Designing a minibinder against the nucleoid-associated protein D6795_07090

The chemical problem at this site was how to grip a surface made largely of methionine, leucine and phenylalanine. Such side chains offer no hydrogen bonds worth aiming for, so a partner must match their shape, while also accommodating the polar groups around them. The target was the nucleoid-associated protein D6795_07090 from a Deltaproteobacteria bacterium, and the binder was a helical protein of 72 residues. Structures and binding outcomes alike were computed, and none was measured.

Target sequence: MKFNLGSIMKMKEEMERMQAQLAEKTVSGNAGGGMVTAVVNGRQQLLSIEIAPEVWEDLRQEGDVAMLQDLVTAAVNDALARAQEMLKEEMSKFAGGFDLSSLTGLFG

Starting binder: SADFELYIAREFALGVSGMALSDDADIEVMEAALFQQEEVIAELERRGTDPEALDKHKKAYDLVREKYEERR

Computed backbone of the complex, before any changes:
Amino acid sequence: MKFNLGSIMKMKEEMERMQAQLAEKTVSGNAGGGMVTAVVNGRQQLLSIEIAPEVWEDLRQEGDVAMLQDLVTAAVNDALARAQEMLKEEMSKFAGGFDLSSLTGLFG
Amino acid sequence: SADFELYIAREFALGVSGMALSDDADIEVMEAALFQQEEVIAELERRGTDPEALDKHKKAYDLVREKYEERR
Repeated sequence: MKFNLGSIMKMKEEMERMQAQLAEKTVSGNAGGGMVTAVVNGRQQLLSIEIAPEVWEDLRQEGDVAMLQDLVTAAVNDALARAQEMLKEEMSKFAGGFDLSSLTGLFG
Repeated sequence: SADFELYIAREFALGVSGMALSDDADIEVMEAALFQQEEVIAELERRGTDPEALDKHKKAYDLVREKYEERR
């Protein structure tokens, strides 16, 4: 294949378009069997945290804020891990569509 | 997210390097690949947290540099 500076600009434009699409995609992470759900987008920005009503009732009665904090942390970390997986999958489509597999093998 | 930006930059540098290593790449593509790899390598060295990534990008840089010196 013949590559020039135009080829690089095309690749840059495709990657910018993919990044814009990632901003529109979301993934969810959960903790406590769904007691806390975190939603992030493909750019790894936290969009929302949803806490089940049952957790609110337990807090009112027991006052265990540390457990809620741990559940929120776990849910956010789970969501971020899934967003990283989505990013890797989107980037692999880019490489596979361009057939970089033979070349990336040379790099390691 | 600085990690997101670095990951994107790393993939771009590898992609341009792959173009540069093809049989029909213009010399300007090789120059672009060297520039992009230098930027990524500097950032990886500055962070110091991912030696496998650093090694991968240095290998890609060396391959392109060797080809560039043969053509130049």

In the starting model, the binder's first helix lay across the target's helices. Binder F4 sat among target Q19, L22, R43 and L87, and binder E5 formed a salt bridge with that arginine. The following loop and the start of the second helix met the target's N-terminus, while the first and third helices flanked target F107. Each variant was compared with its parent, the best design up to that point. Mutations always refer to the binder.

K56R, in the third helix, was expected to leave the complex essentially unchanged. The lysine had rested against target F107, and the arginine kept that contact while adding a hydrogen bond to the F107 backbone. Binder L63 lost touch with the same residue, so gain and loss may have cancelled. The parent was kept.

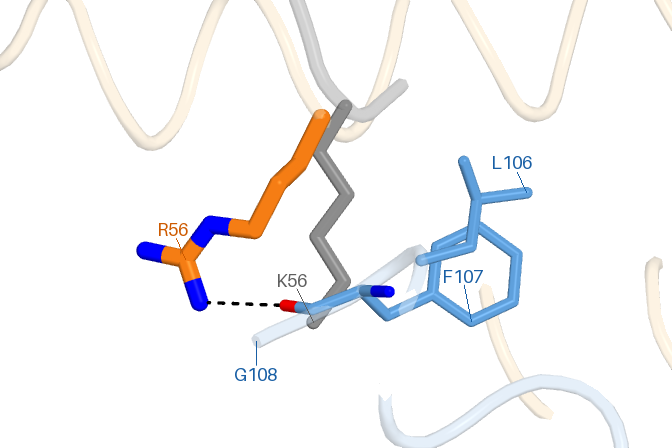
K56R beside target L106, F107 and G108, with the old side chain gray, the new one orange and target residues blue. The close-ups each come from a single predicted structure, whose polar contacts are dashed; the discussion ignores those that don't recur across predictions.

For the variant with Y7D and D24N, predicted affinity fell sharply. Binder Y7, in the first helix, had covered target L87, and D24, in the loop, had lain against target K2. The variant could not be placed reliably on the target. A charge beside leucine and the loss of an acid near lysine were both plausible costs, but they could not be separated.

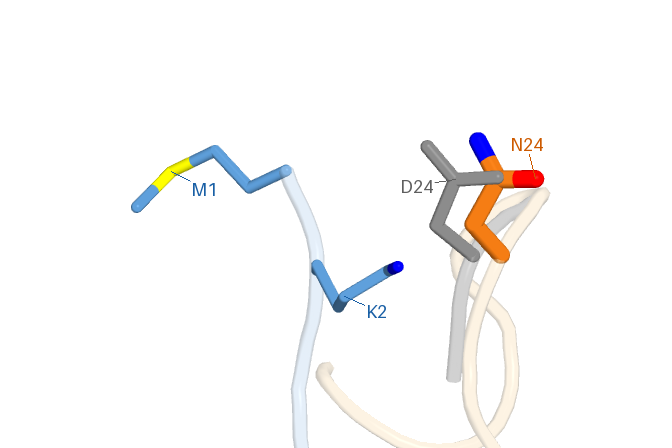
D24N overlaid on the parent's pose, near target M1 and K2.

The complex bearing G18A and D26E was likely far looser than the parent's. Binder G18, in the first helix, had only grazed target L103 and F107. D26, in the loop, had touched target N4 and made a backbone-to-backbone hydrogen bond with target F3. The variant's binding mode was uncertain, leaving no new contacts to interpret.

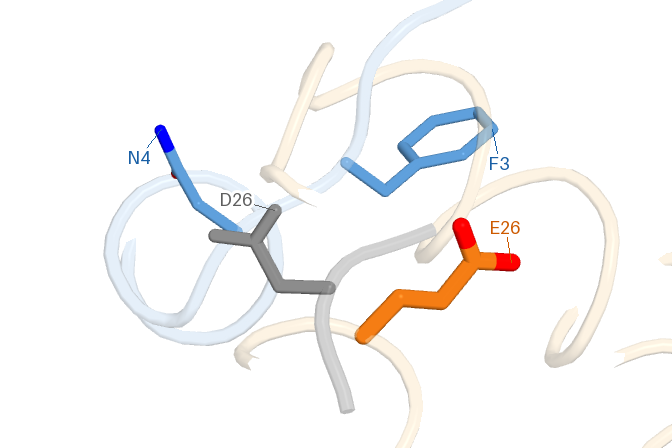
D26E overlaid on the parent's pose, near target F3 and N4.

For predicted binding, V16Y together with D26W was very harmful. The compact binder V16 had nestled against target I8 from the first helix, and D26 had adjoined the target's N-terminal backbone. No dependable complex emerged. Either large aromatic ring might have crowded a close fit.

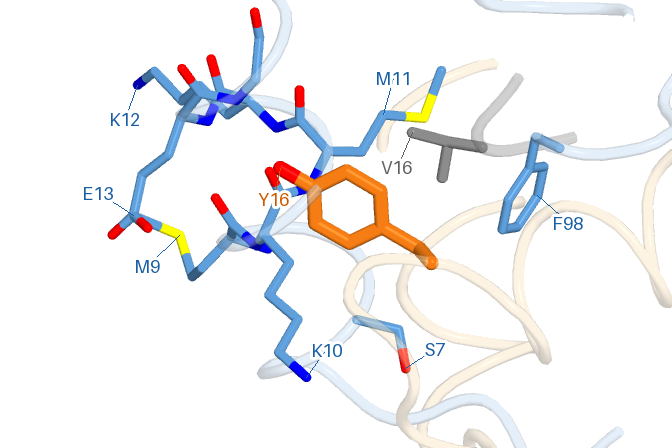
V16Y overlaid on the parent's pose, with target S7, M9 through E14, and F98.

D24N with E28F was expected to weaken the complex greatly. Binder E28, in the second helix, had leaned on target L5, and D24 on target K2. Phenylalanine might seem a natural partner for leucine, yet the model settled on no trustworthy arrangement. D24N had now appeared in both this pair and an earlier one, which made it suspect without isolating it.

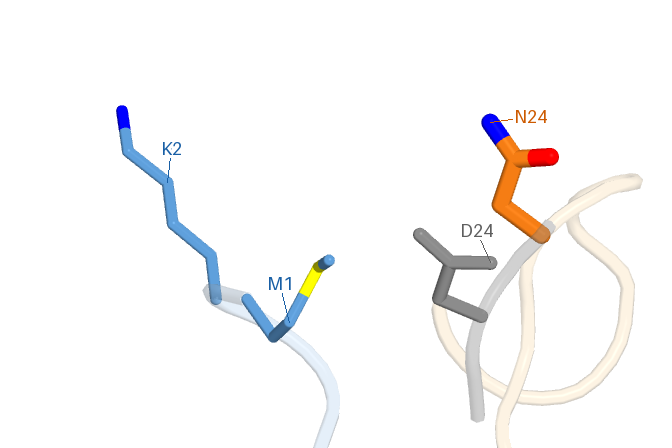
D24N beside target M1 and K2.

For G18A alone, predicted affinity stayed about level. The added methyl group turned glycine's glancing approach to target L103 and F107 into real contact, but this was not enough to replace the parent. Since alanine was tolerated here, the earlier loss with G18A and D26E probably came from D26E, or from the combination. Even an extra methylene at that loop position may have mattered.

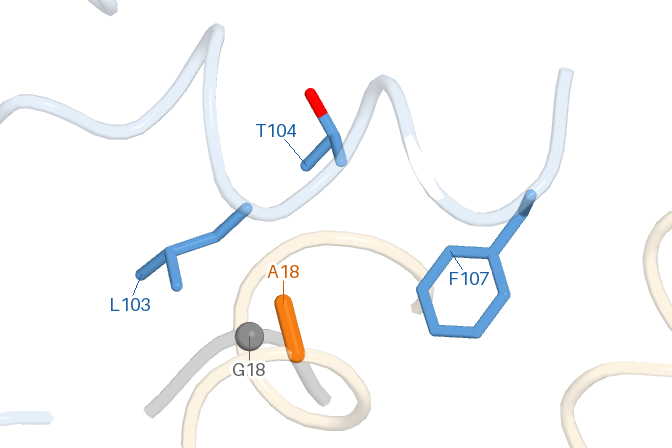
G18A beside target L103, T104 and F107.

The complex bearing E28L and V29H was likely much looser. In the second helix, binder E28 had met target L5, and V29 had fitted among target F3, N4 and I8. The variant had no well-defined position on the target. A larger, polar imidazole could have suited valine's mostly nonpolar niche poorly, although E28L might also have contributed.

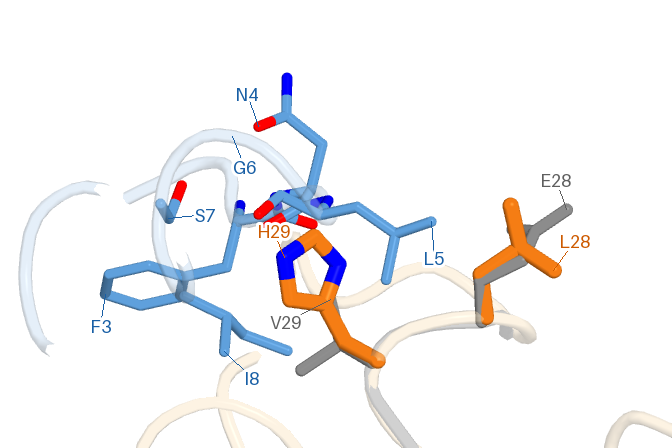
V29H and E28L overlaid on the parent's pose, with target F3 through I8.

For predicted binding, L21F was inconsequential. The leucine, late in the first helix, had touched target F107, whereas the phenylalanine lay against target L103. One hydrophobic contact apparently substituted for another, and the parent stayed.

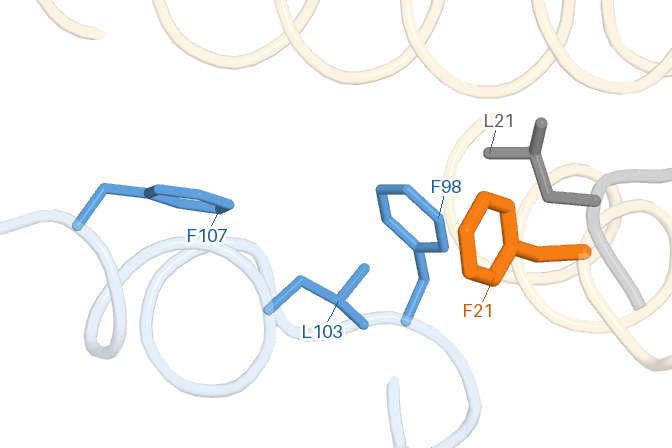
L21F beside target F98, L103 and F107.

E11F with E28M was expected to weaken the complex severely. Binder E11, in the first helix, had lain along target M91, and E28 along target L5. Both mutations gave a nonpolar neighbor a nonpolar partner, yet no credible pose resulted. The contacts did not explain this loss.

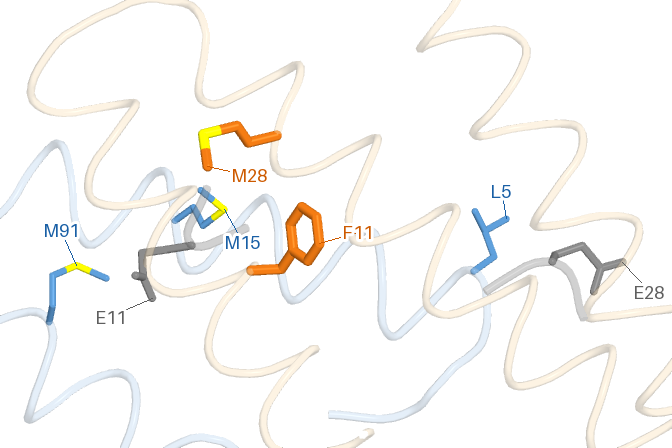
E11F and E28M with target L5, M15 and M91.

For the variant with F12V and D24Y, predicted affinity dropped steeply. Binder F12, midway along the first helix, had spanned target I8, M11, K12 and M15, while D24 had bordered target K2. The variant's placement was unreliable. Valine has too little reach to cover the same surface, but the accompanying loss of the loop's acid prevented a clean attribution.

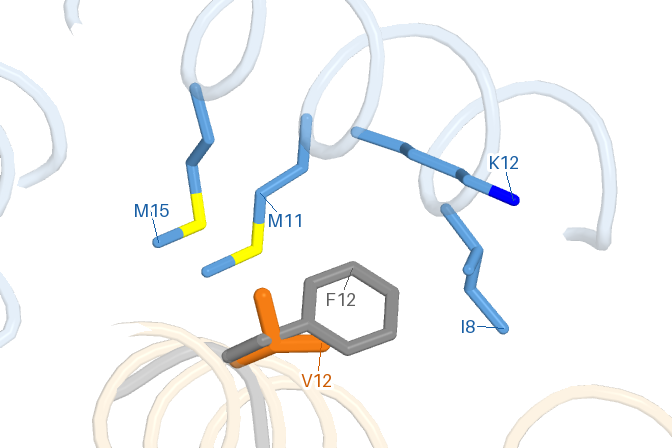
F12V overlaid on the parent's pose, with target I8, M11, K12 and M15.

The complex bearing F12A alone was likely far looser as well. With the ring gone from between target I8, M11, K12 and M15, no convincing binding mode remained. This single mutation suggested that F12 was an anchor, whose broad face buried hydrophobic surface that a small side chain could not. The F12V result fitted that reading.

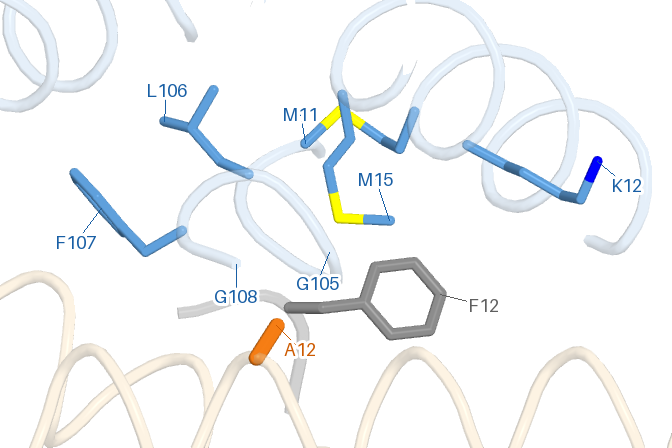
F12A with target M11, K12, M15 and G105 through G108.

For predicted binding, S17P was strongly harmful. Binder S17 had touched target F107 from within the first helix, and the proline variant could not be positioned with any certainty. Proline lacks the amide hydrogen that a helix needs, so it probably distorted the segment carrying much of the interface.

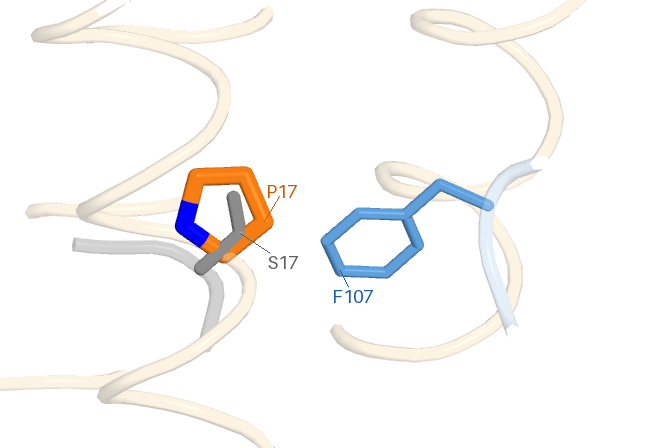
S17P overlaid on the parent's pose, near target F107.

S22W was expected to weaken the complex greatly. The small serine had sat in the binder's loop, close against target F3. Tryptophan could in principle stack with phenylalanine, but no reliable complex was found. There may have been no room for an indole where the two chains approached so closely.

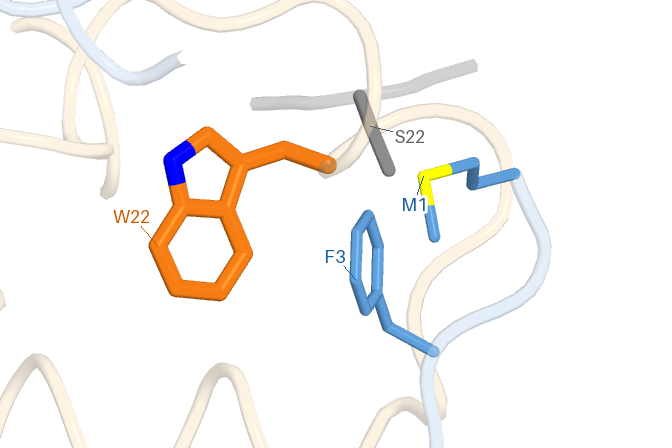
S22W overlaid on the parent's pose, near target M1 and F3.

For the I8D variant, predicted affinity fell a long way. Binder I8, in the first helix, had rested against target Q19, with target M15 and M91 nearby. The aspartate left the binding mode in doubt. Burying a carboxylate costs its hydration, and these largely nonpolar surroundings presumably offered little in return.

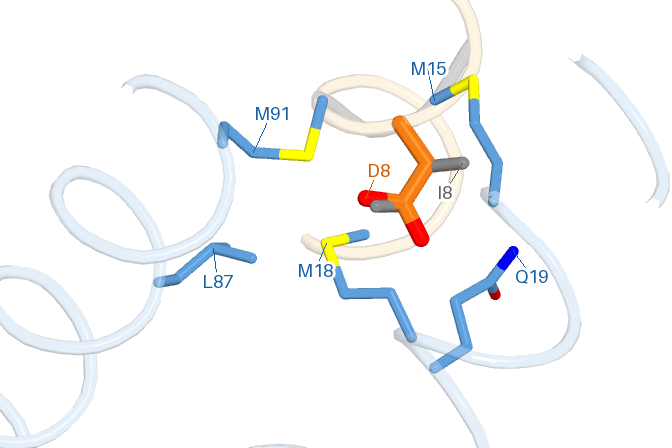
I8D overlaid on the parent's pose, with target M15, M18, Q19, L87 and M91.

The complex bearing E11F and E28L was likely much looser than the parent's. The glutamates that had met target M91 and L5 were again replaced, and again the pose was uncertain. Every hydrophobic replacement of binder E28 had accompanied a large loss, but always beside another mutation, so neither glutamate was shown to be essential by itself.

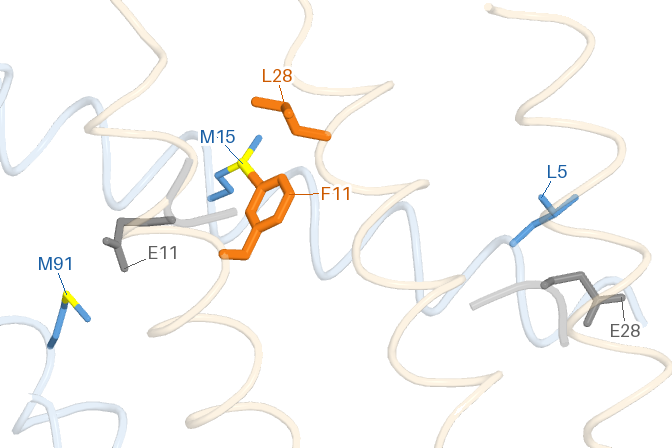
E11F and E28L with target L5, M15 and M91.

For predicted binding, L21D was harmful. The leucine's contact with target F107 disappeared, and the aspartate found no consistent partner on the target. Taken with the neutral L21F, this suggested that binder position 21 needed hydrophobic character more than a particular shape.

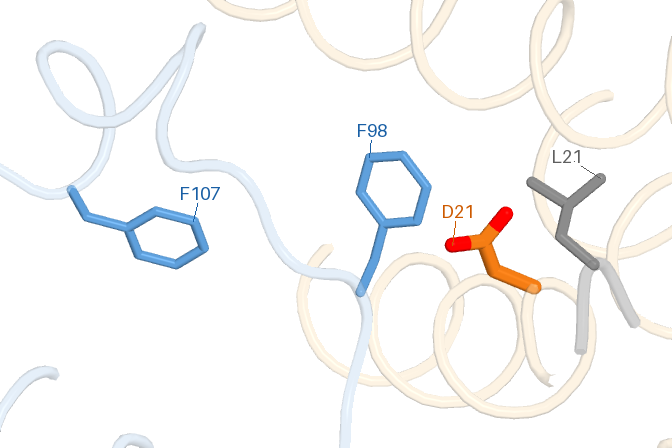
L21D with target F98 and F107.

Y7H with L14I, both in the first helix, was expected to weaken the complex. The histidine still touched target L87, and the isoleucine kept leucine's contact with target F107 while also reaching target L103. Binder L63, however, lost F107. A smaller, more polar ring or a beta-branched residue in the helix could each have been costly, and the added contact evidently did not compensate.

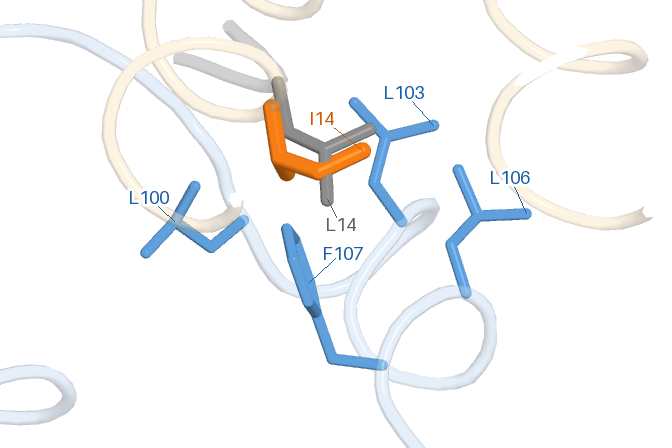
L14I beside target L100, L103, L106 and F107.

For the variant with I8M and K59R, predicted affinity rose. Binder M8 kept isoleucine's contact with target Q19 and extended to target M15 and M91. In the third helix, R59 only brushed target F107, as the lysine had. Elsewhere, binder L14 gained target T104, binder M19 gained target L103, and binder K56 formed a hydrogen bond to the backbone of target G108. A flexible, nonpolar methionine plausibly suited the spot where aspartate had fared so poorly, though neither mutation was tested alone. Both were carried into the new parent.

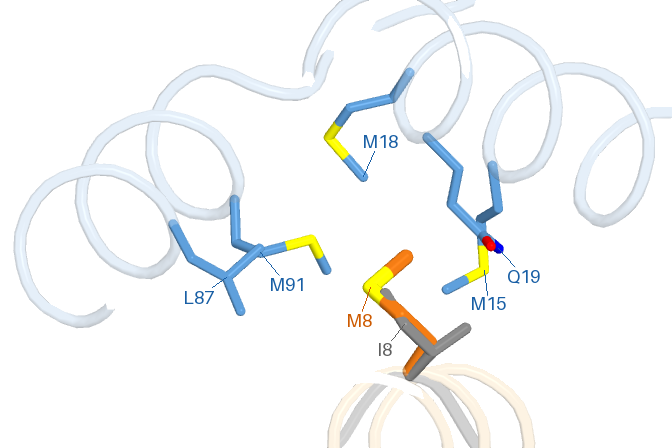
I8M with target M15, M18, Q19, L87 and M91.

The complex bearing G15L on this new parent was likely tighter still. The glycine, in the first helix, had hardly reached target M11, L100, L103 and T104. Leucine made solid contact with target M11, F94, A95 and L100. Binder M19 exchanged target L103 for L100, and binder L14 lost target T104. The leucine appeared to fill a hydrophobic hollow that glycine had left empty, and it may also have steadied the helix. This mutation was kept.

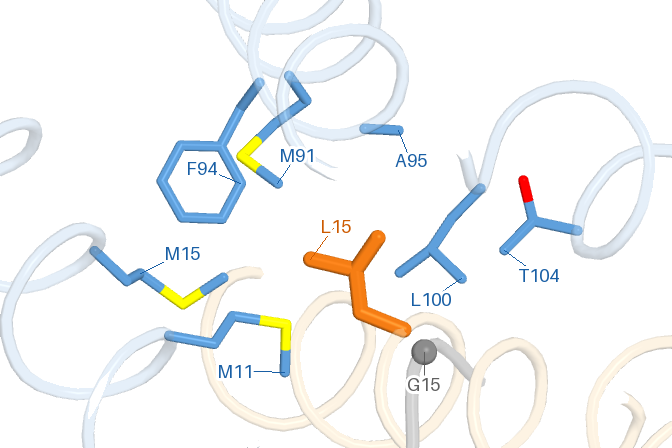
G15L with target M11, M15, M91, F94, A95, L100 and T104.

The best design overall therefore carried I8M, G15L and K59R. It was predicted to bind more tightly than the starting binder, with a confidently modelled interface.

Final binder: SADFELYMAREFALLVSGMALSDDADIEVMEAALFQQEEVIAELERRGTDPEALDKHKRAYDLVREKYEERR

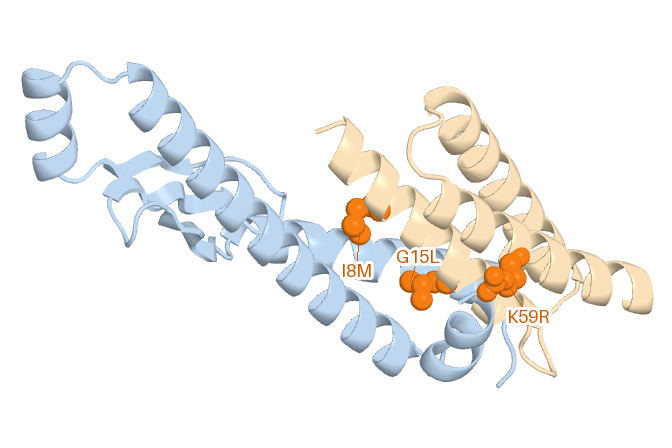
The final complex, with the target pale blue, the binder pale orange and the side chains that differ from the start as orange spheres.

Taken together, the predictions favored a continuous hydrophobic face on the binder's first helix. That meant a large aromatic residue at position 12 against target I8, M11, K12 and M15, a leucine at position 15 reaching target F94, A95 and L100, and probably a long nonpolar residue at position 8 between target M15 and M91. Position 21 accepted leucine or phenylalanine near target L103 and F107. Binder F4, E5 and M19 also contributed contacts throughout, but were never varied.

At the edges, the favored design kept small or acidic loop residues. In the final model, binder S22 hydrogen-bonded to the backbone of target M1, and binder D26 paired with the backbone of target F3 while forming a salt bridge with target K2. Binder V29 sat against target F3, N4 and I8, and at the other flank binder R59 hydrogen-bonded to the backbone of target F107.

The predictions disfavored aspartate at binder positions 8 and 21, a small side chain at 12, proline at 17 and tryptophan at 22. They also counselled caution at positions 11, 16, 24, 26, 28 and 29, where the evidence came only from paired mutations. Added hydrophobic bulk was favored where the target seemed to leave a hollow for it, and a nonpolar neighbor alone was no assurance of a gain.